# Binder variants against a DUF7000 protein

The target was a DUF7000 domain-containing protein from Proteiniclasticum.

Target sequence: MSDFSKEVESYKEVLKAYNVQEIYKEIILYMRFLRQDFQKENESFRIGGLYEGLMDMTYFSIATDRLLQKKLKLALVFVHGKGSLEMWISGQNREVMKKYRTYFSADPGFFLPAFHEEDNEDALLEFTLAEGKDLPEKEDAYKAVAPMVKNILEQMEKQLENLD

Starting minibinder sequence: MTVDELLDEAIRRFKAILAQFIGTGDLAGFARRYEEFKAEFIAEARREISSEGDIAFIDLEIDHLHLPFEKYIRR

Co-folded model of the target and the binder:
Amino acid sequence: MSDFSKEVESYKEVLKAYNVQEIYKEIILYMRFLRQDFQKENESFRIGGLYEGLMDMTYFSIATDRLLQKKLKLALVFVHGKGSLEMWISGQNREVMKKYRTYFSADPGFFLPAFHEEDNEDALLEFTLAEGKDLPEKEDAYKAVAPMVKNILEQMEKQLENLD
Amino acid sequence: MTVDELLDEAIRRFKAILAQFIGTGDLAGFARRYEEFKAEFIAEARREISSEGDIAFIDLEIDHLHLPFEKYIRR
């Protein structure tokens, strides 16, 4: 089969040309350290396990008791195809996502510009925390992104209080 | 077990279930297996965790694991 054989040859060429295996391991370690720092530094946060992914996204969840009451959470996501570290507002399941879909539009009221990818069924709203040349080193990642994450969390909780 | 240990275990069991269904197109079988897993795991967690907040978080995490994987079941 020429198509599969061509794909395997391309795969071999990529592995020879780039340190993909080592880079992938470094991305997983990066997110693991970031998760550890969020857990260590924030006793009031509930921090989910690390989902390593299938070279698509690597993420962990952040929740507070207030978010849990609404079945909502944040996810800190490394998006492999974009090379971006993102924060997603997300819900427990598809029913919760439908409930809040129109509420969390790309509203300029957040501190960071928000967006939403139409084909991303796993997020209500997305924020770019860092990408490309602006990605912090592993040792500095928490210090670089935690203020942004906390500011967005605070804004989110304030908006949710207004819905009660 | 601690909340962290339970969450790690949930991820391990989820990965095993997902591996059985990736690319199979068997969405109905996956849905049944996932609901069984969810019910069993929450019952186990309630025997070890007394905090209702912790249980609510574990429950949310188990349902959230559900969201990204449906696209991988499709042929």
């Amino acid at each position: 089969m020429s198509d599969f054989s061509k794909e395997v040859e391309s795969y071999k060429e990529v592995l020879k040309a780039y340190n993909v295996q080592e880079i992938y391991k470094e991305i997983i370690l990066y997110m693991r350290f970031l998760r550890q720092d969020f857990q260590k530094e924030n006793e009031s946060f509930r921090i989910g396990g690390l989902y390593e992914g299938l070279m698509d996204m690597t993420y962990f969840s952040i929740a507070t008791d207030r978010l849990l009451q609404k079945k909502l959470k944040l996810a800190l996501v490394f998006v492999h195809g974009k090379g971006s570290l993102e924060m997603w507002i997300s819900g427990q399941n598809r029913e919760v996502m439908k409930k809040y879909r129109t509420y969390f539009s790309a509203d300029p009221g957040f501190f960071l510009p928000a967006f939403h990818e139409e084909d991303n069924e796993d997020a209500l709203l997305e924020f770019t925390l860092a990408e490309g040349k602006d990605l912090p080193e592993k040792e500095d990642a928490y210090k670089a992104v935690a203020p942004m994450v906390k500011n967005i969390l605070e804004q989110m909780e304030k908006q949710l209080e207004n819905l009660d | 077990m601690t909340v962290d240990e339970l969450l790690d275990e949930a991820i391990r069991r989820f990965k095993a279930i997902l591996a059985q269904f990736i690319g199979t197109g068997d969405l109905a079988g996956f849905a049944r297996r996932y609901e069984e897993f969810k019910a069993e795991f929450i019952a186990e967690a309630r025997r070890e965790i007394s905090s209702e907040g912790d249980i609510a978080f574990i429950d949310l995490e188990i349902d959230h694991l559900h969201l990204p994987f449906e696209k991988y079941i499709r042929r």

All structures and binding effects described here were computed, not measured.

## Helices 1 and 3 along the target's loop

The first variant combined I11N in binder helix 1 with Y72K in helix 3. Ile11 had rested against target Gly49, while Tyr72 lay against target Leu54 and Asp56, hydrogen-bonding to the latter. Predicted affinity fell, and the starting design remained the running best. Neither new residue kept a steady contact, and helix 1 also lost its packing on target Gly48 and Tyr51. A looser hold on this loop probably mattered, but neither swap could be blamed alone.

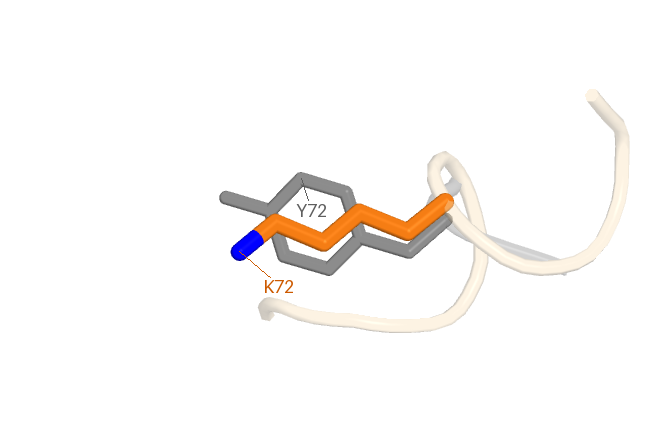
Y72K, with the old binder laid onto the new pose and no target residue near enough to draw; close-ups show old side chains gray, new ones orange and target residues blue. These views use one predicted model apiece and draw its polar contacts as dashes; some don't hold up in repeat predictions, and the text doesn't count them.

## Helix 3 across the target's strands and flanking loops

E61K reversed the charge of binder Glu61, which had hydrogen-bonded to target Ser61 and formed a salt bridge with target Lys73. Predicted affinity fell sharply, and the swap was dropped. The variant could not be placed reliably on the target, though repulsion from Lys73 was a plausible cause.

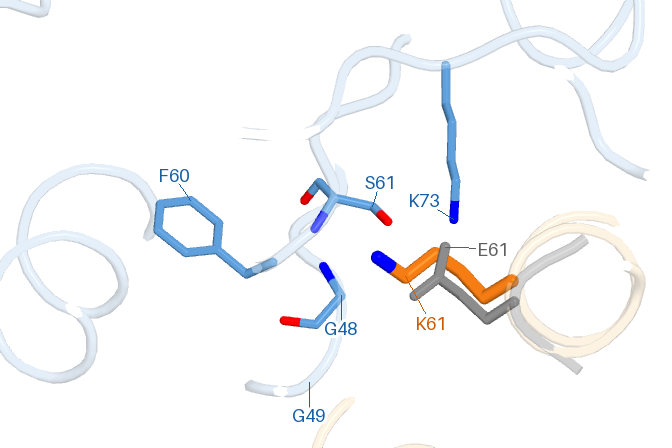
E61K laid onto the earlier pose, near target Ser61 and Lys73.

F57K replaced a binder ring that had nestled among target Arg46, Ile47, Gly48, Ala63 and Leu68. It was predicted to be strongly deleterious and was set aside. Again no dependable pose emerged. Lysine presumably suited this largely nonpolar patch poorly, especially beside the positive Arg46.

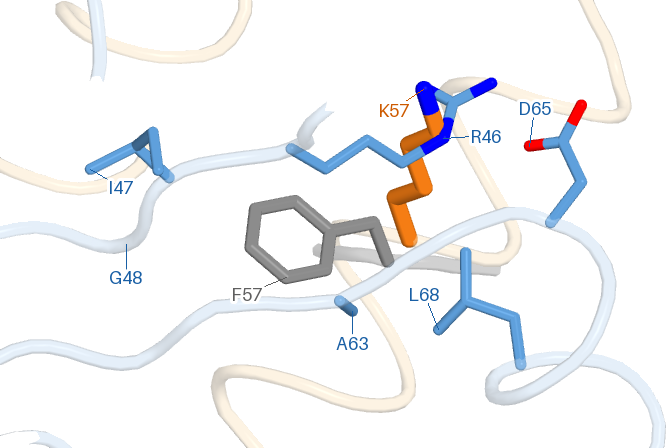
F57K laid onto the earlier pose, among target Arg46, Ile47, Ala63 and Leu68.

D59E lengthened binder Asp59, a hydrogen-bond partner of target Gln92. Predicted affinity rose, making this the running best. Glu59 only grazed Gln92, while binder Asp63 and His64 picked up contacts with target Asn93 and some packing elsewhere disappeared. These mixed changes did not clearly explain the gain.

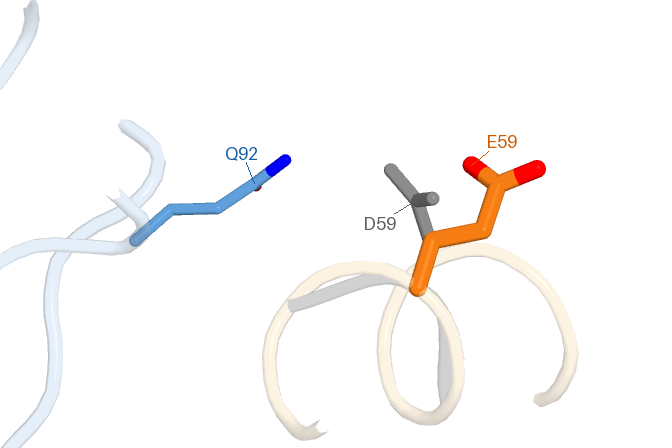
D59E beside target Gln92.

E61L put a nonpolar residue where binder Glu61 had engaged target Ser61 and Lys73. The swap was predicted to be deleterious, so glutamate stayed. Leucine leaned against Lys73 but could make neither polar bond. Together with E61K, this suggested that removing the negative charge was costly and reversing it more so.

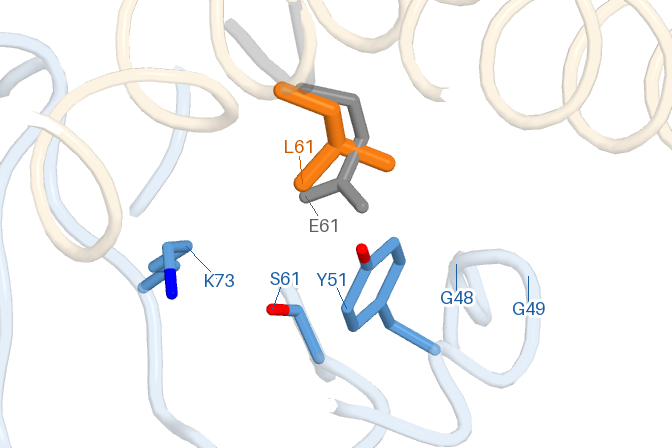
E61L near target Ser61 and Lys73.

Y72H shrank the binder ring that had touched target Leu54 and hydrogen-bonded to Asp56. This was predicted to be beneficial and joined the running best. His72 preserved both interactions, while binder Pro68 settled against target Met57 and binder Lys71 against Asp56. The smaller ring may have let its neighbors sit closer.

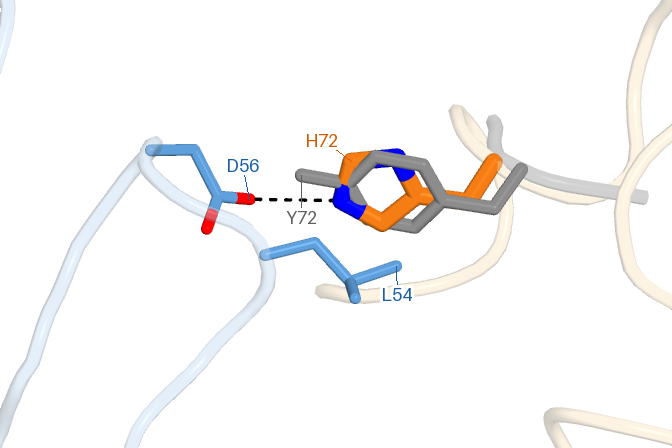
Y72H with target Leu54 and Asp56.

F57Q placed a neutral amide where binder Phe57 had covered the patch from target Arg46 across to Leu68. Predicted affinity fell, and phenylalanine was retained. Gln57 hydrogen-bonded to target Arg46 and the Ile47 backbone but gave up Gly48, Ala63 and Leu68, and binder Glu61 lost its salt bridge. Polar bonds apparently could not replace the ring's broad packing.

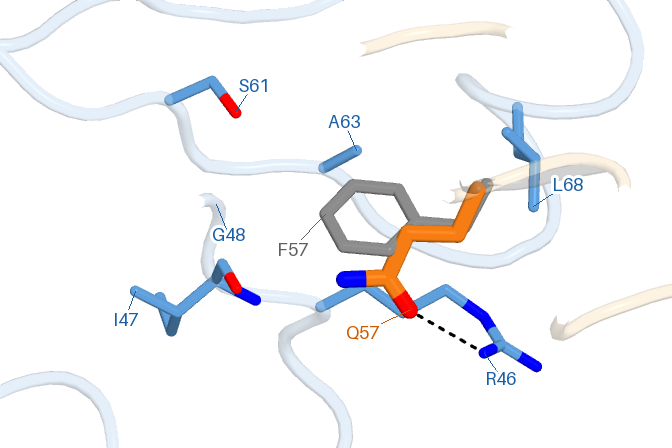
F57Q among target Arg46, Ile47, Ala63 and Leu68.

## The C-terminal half of helix 3 and its surroundings

E59Y and F69L were made together. Binder Glu59 had only brushed target Gln92, as Phe69 had target Gly53 and Tyr59. The pair was predicted to be neutral and was not kept. The new tyrosine remained marginal, while Leu69 met target Tyr51 and binder Leu65 lost it, perhaps an even trade.

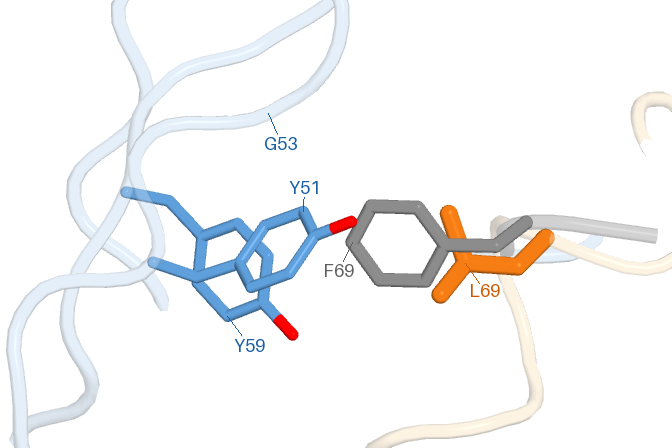
F69L near target Tyr51, Gly53 and Tyr59.

P68V removed a proline within binder helix 3 that had contacted target Met57 and Asp122. Predicted affinity rose, and the swap was carried forward. Val68 kept both contacts and also reached target Tyr59. The added packing likely helped, as might restoring the backbone hydrogen-bond donor that proline lacks.

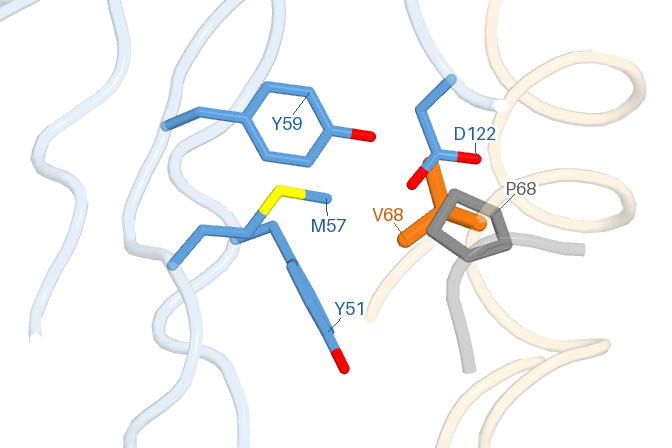
P68V with target Met57, Tyr59 and Asp122.

E70Y exchanged binder Glu70, the salt-bridge partner of target Arg94, for an aromatic residue. With predicted affinity falling, the running best stood. Tyr70 found no lasting contact, so the missing charge pair was the likely cause.

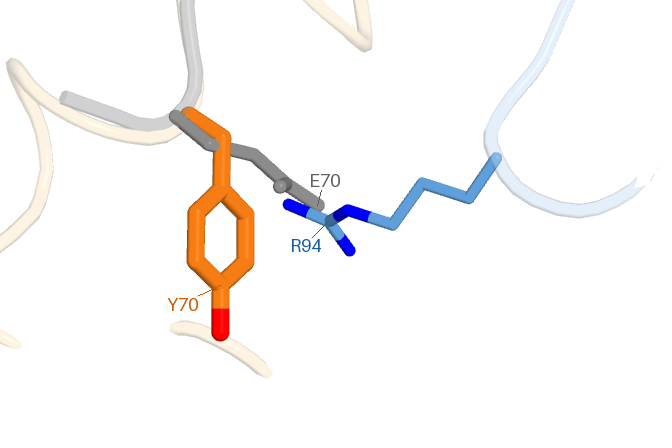
E70Y beside target Arg94.

Another variant paired H64Y with F69N. Binder His64 had touched target Lys73 and hydrogen-bonded to Ser90 and the backbones of Gly91 and Gln92; binder Phe69 by then lay against target Tyr51. The combination was predicted to be beneficial, and both swaps entered the running best. Tyr64 fitted against target Tyr59, Lys73 and Ser90, hydrogen-bonding to Ser90 and the Asp122 backbone. Asn69 added a hydrogen bond to Tyr51, and binder Leu67 gained contacts with target Arg94 and Asp122. Either swap, or both, could have supplied the benefit.

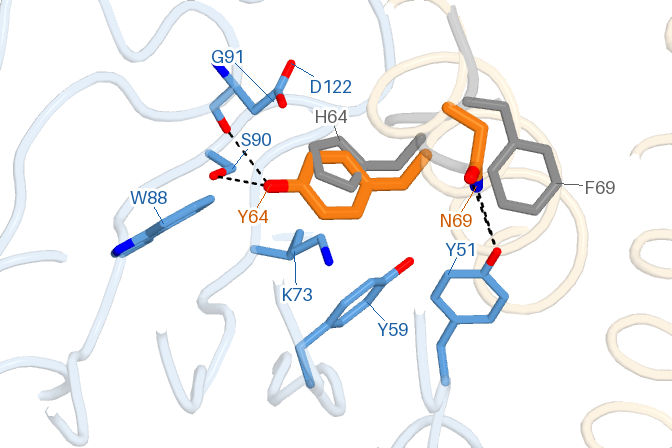
H64Y and F69N among target Tyr51, Tyr59, Lys73, Ser90 and Asp122.

H72K put a positive charge where binder His72 had touched target Leu54 and hydrogen-bonded to Asp56. Predicted affinity held steady, and histidine stayed. Lys72 kept the Leu54 contact and formed a salt bridge with Asp56 as binder Lys71 lost its own, seemingly a simple exchange. This hinted that I11N had hurt the first variant, although the surrounding sequence had since changed.

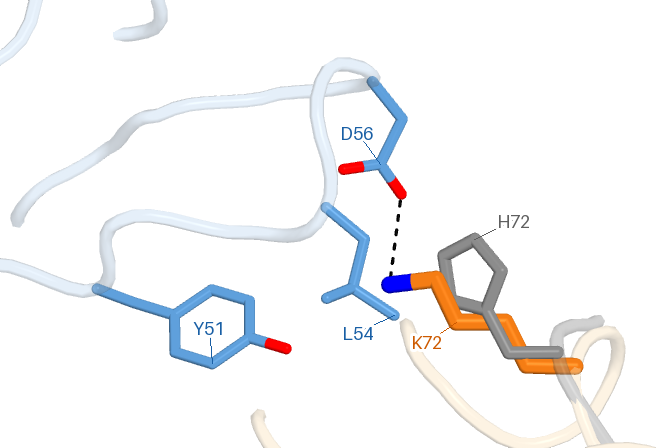
H72K with target Leu54 and Asp56.

K15A in helix 1 came with L65R in helix 3. Both original binder residues had pressed against target Tyr51, and Lys15 had also formed a salt bridge with target Glu52. The pair was predicted to be deleterious and was discarded. Ala15 lost touch with the target, whereas Arg65 stayed on Tyr51 and hydrogen-bonded to target Tyr59 and the Gly49 backbone. Binder Asp4 and Glu61 also lost their salt bridges. The losses probably outweighed the new bonds, though each swap's share was unresolved.

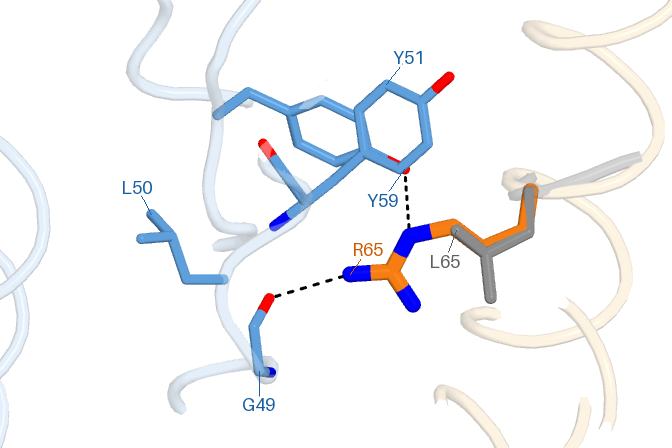
L65R near target Gly49, Tyr51 and Tyr59.

Y64Q removed the binder ring that had contacted target Tyr59, Lys73, Ser90 and Asp122. It was predicted to be neutral, leaving tyrosine in place. Gln64 hydrogen-bonded to target Lys73 and the Gly91 and Gln92 backbones, perhaps offsetting reduced packing and the loss of binder Glu61's salt bridge. With Asn69 present, a ring here seemed unnecessary.

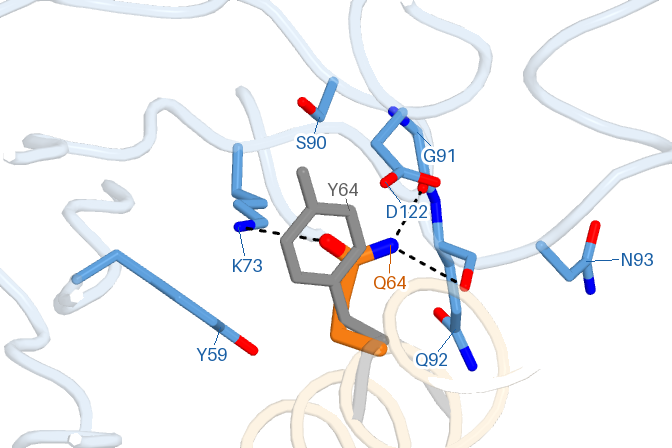
Y64Q among target Lys73, Gly91 and Gln92.

## Charged residues at the rim

K71Q neutralized binder Lys71, which had formed salt bridges with target Asp56 and Asp122. Predicted affinity was essentially unchanged, and lysine remained. Gln71 hardly reached either aspartate. Those bridges may have added little, as is common for charge pairs exposed to water.

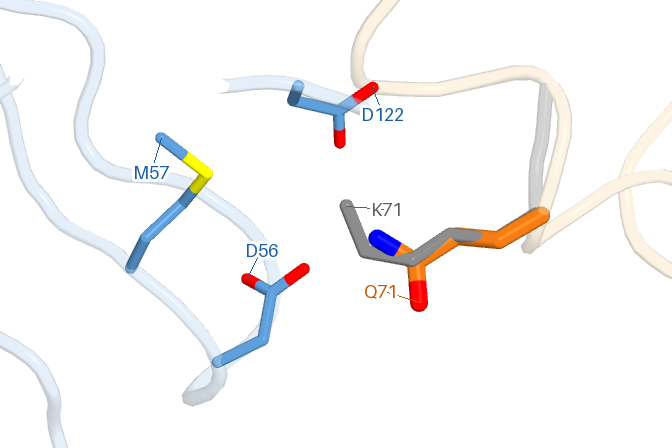
K71Q near target Asp56 and Asp122.

In binder helix 1, D4Y replaced an aspartate that had paired with target Arg35 and hydrogen-bonded to Gln39. The swap was predicted to be neutral and was not adopted. Tyr4 rested on Gln39, while binder Leu7 slipped off target Gly48. The new packing may have compensated, or the polar bonds may have mattered little.

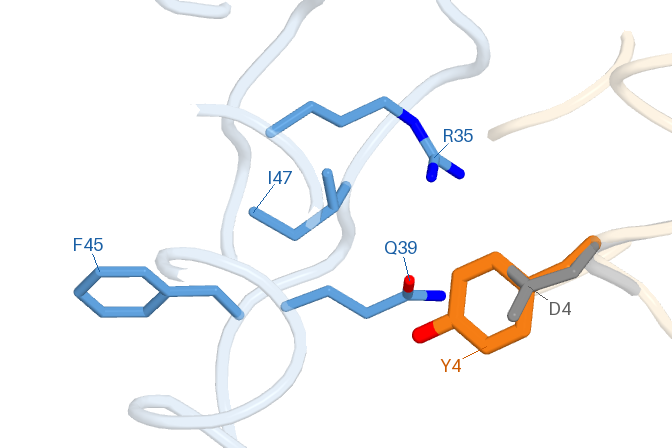
D4Y beside target Arg35 and Gln39.

## The whole interface

The best design overall carried D59E, H64Y, P68V, F69N and Y72H. Its predicted affinity had risen far above that of the start, and its interface was modelled with confidence.

Final sequence: MTVDELLDEAIRRFKAILAQFIGTGDLAGFARRYEEFKAEFIAEARREISSEGDIAFIELEIDYLHLVNEKHIRR

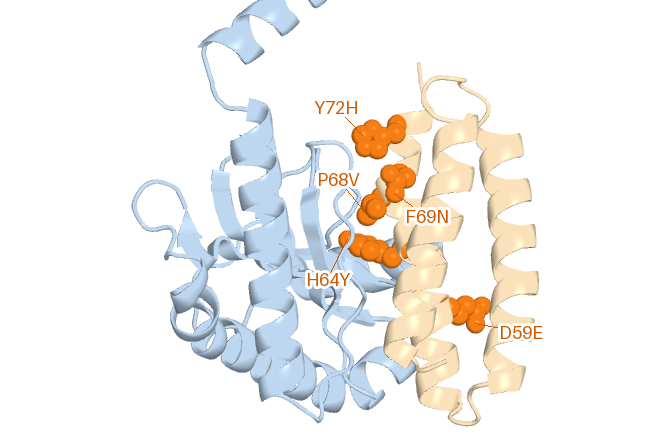
The final complex, with the target pale blue, the binder pale orange and side chains that differ from the start as orange spheres.

The predictions favored an interface carried by binder helix 3, above all by a broad nonpolar ring at position 57 on the target's Arg46 and Leu68 patch, and an acid at 61 facing target Lys73. They also favored an acid at binder position 70 for target Arg94, valine over proline at 68, and histidine over tyrosine at 72. Tyrosine or glutamine at binder position 64 did well alongside an asparagine at 69, which hydrogen-bonded to target Tyr51. Binder positions 4 and 71 tolerated the swaps tried.

The changes to avoid, by these predictions, were polar residues at binder position 57, loss of the acids at 61 and 70, and especially a positive charge at 61. Keeping binder Ile11, Lys15 and Leu65 against the target loop from Gly49 to Glu52 also looked prudent, though that evidence came only from paired swaps.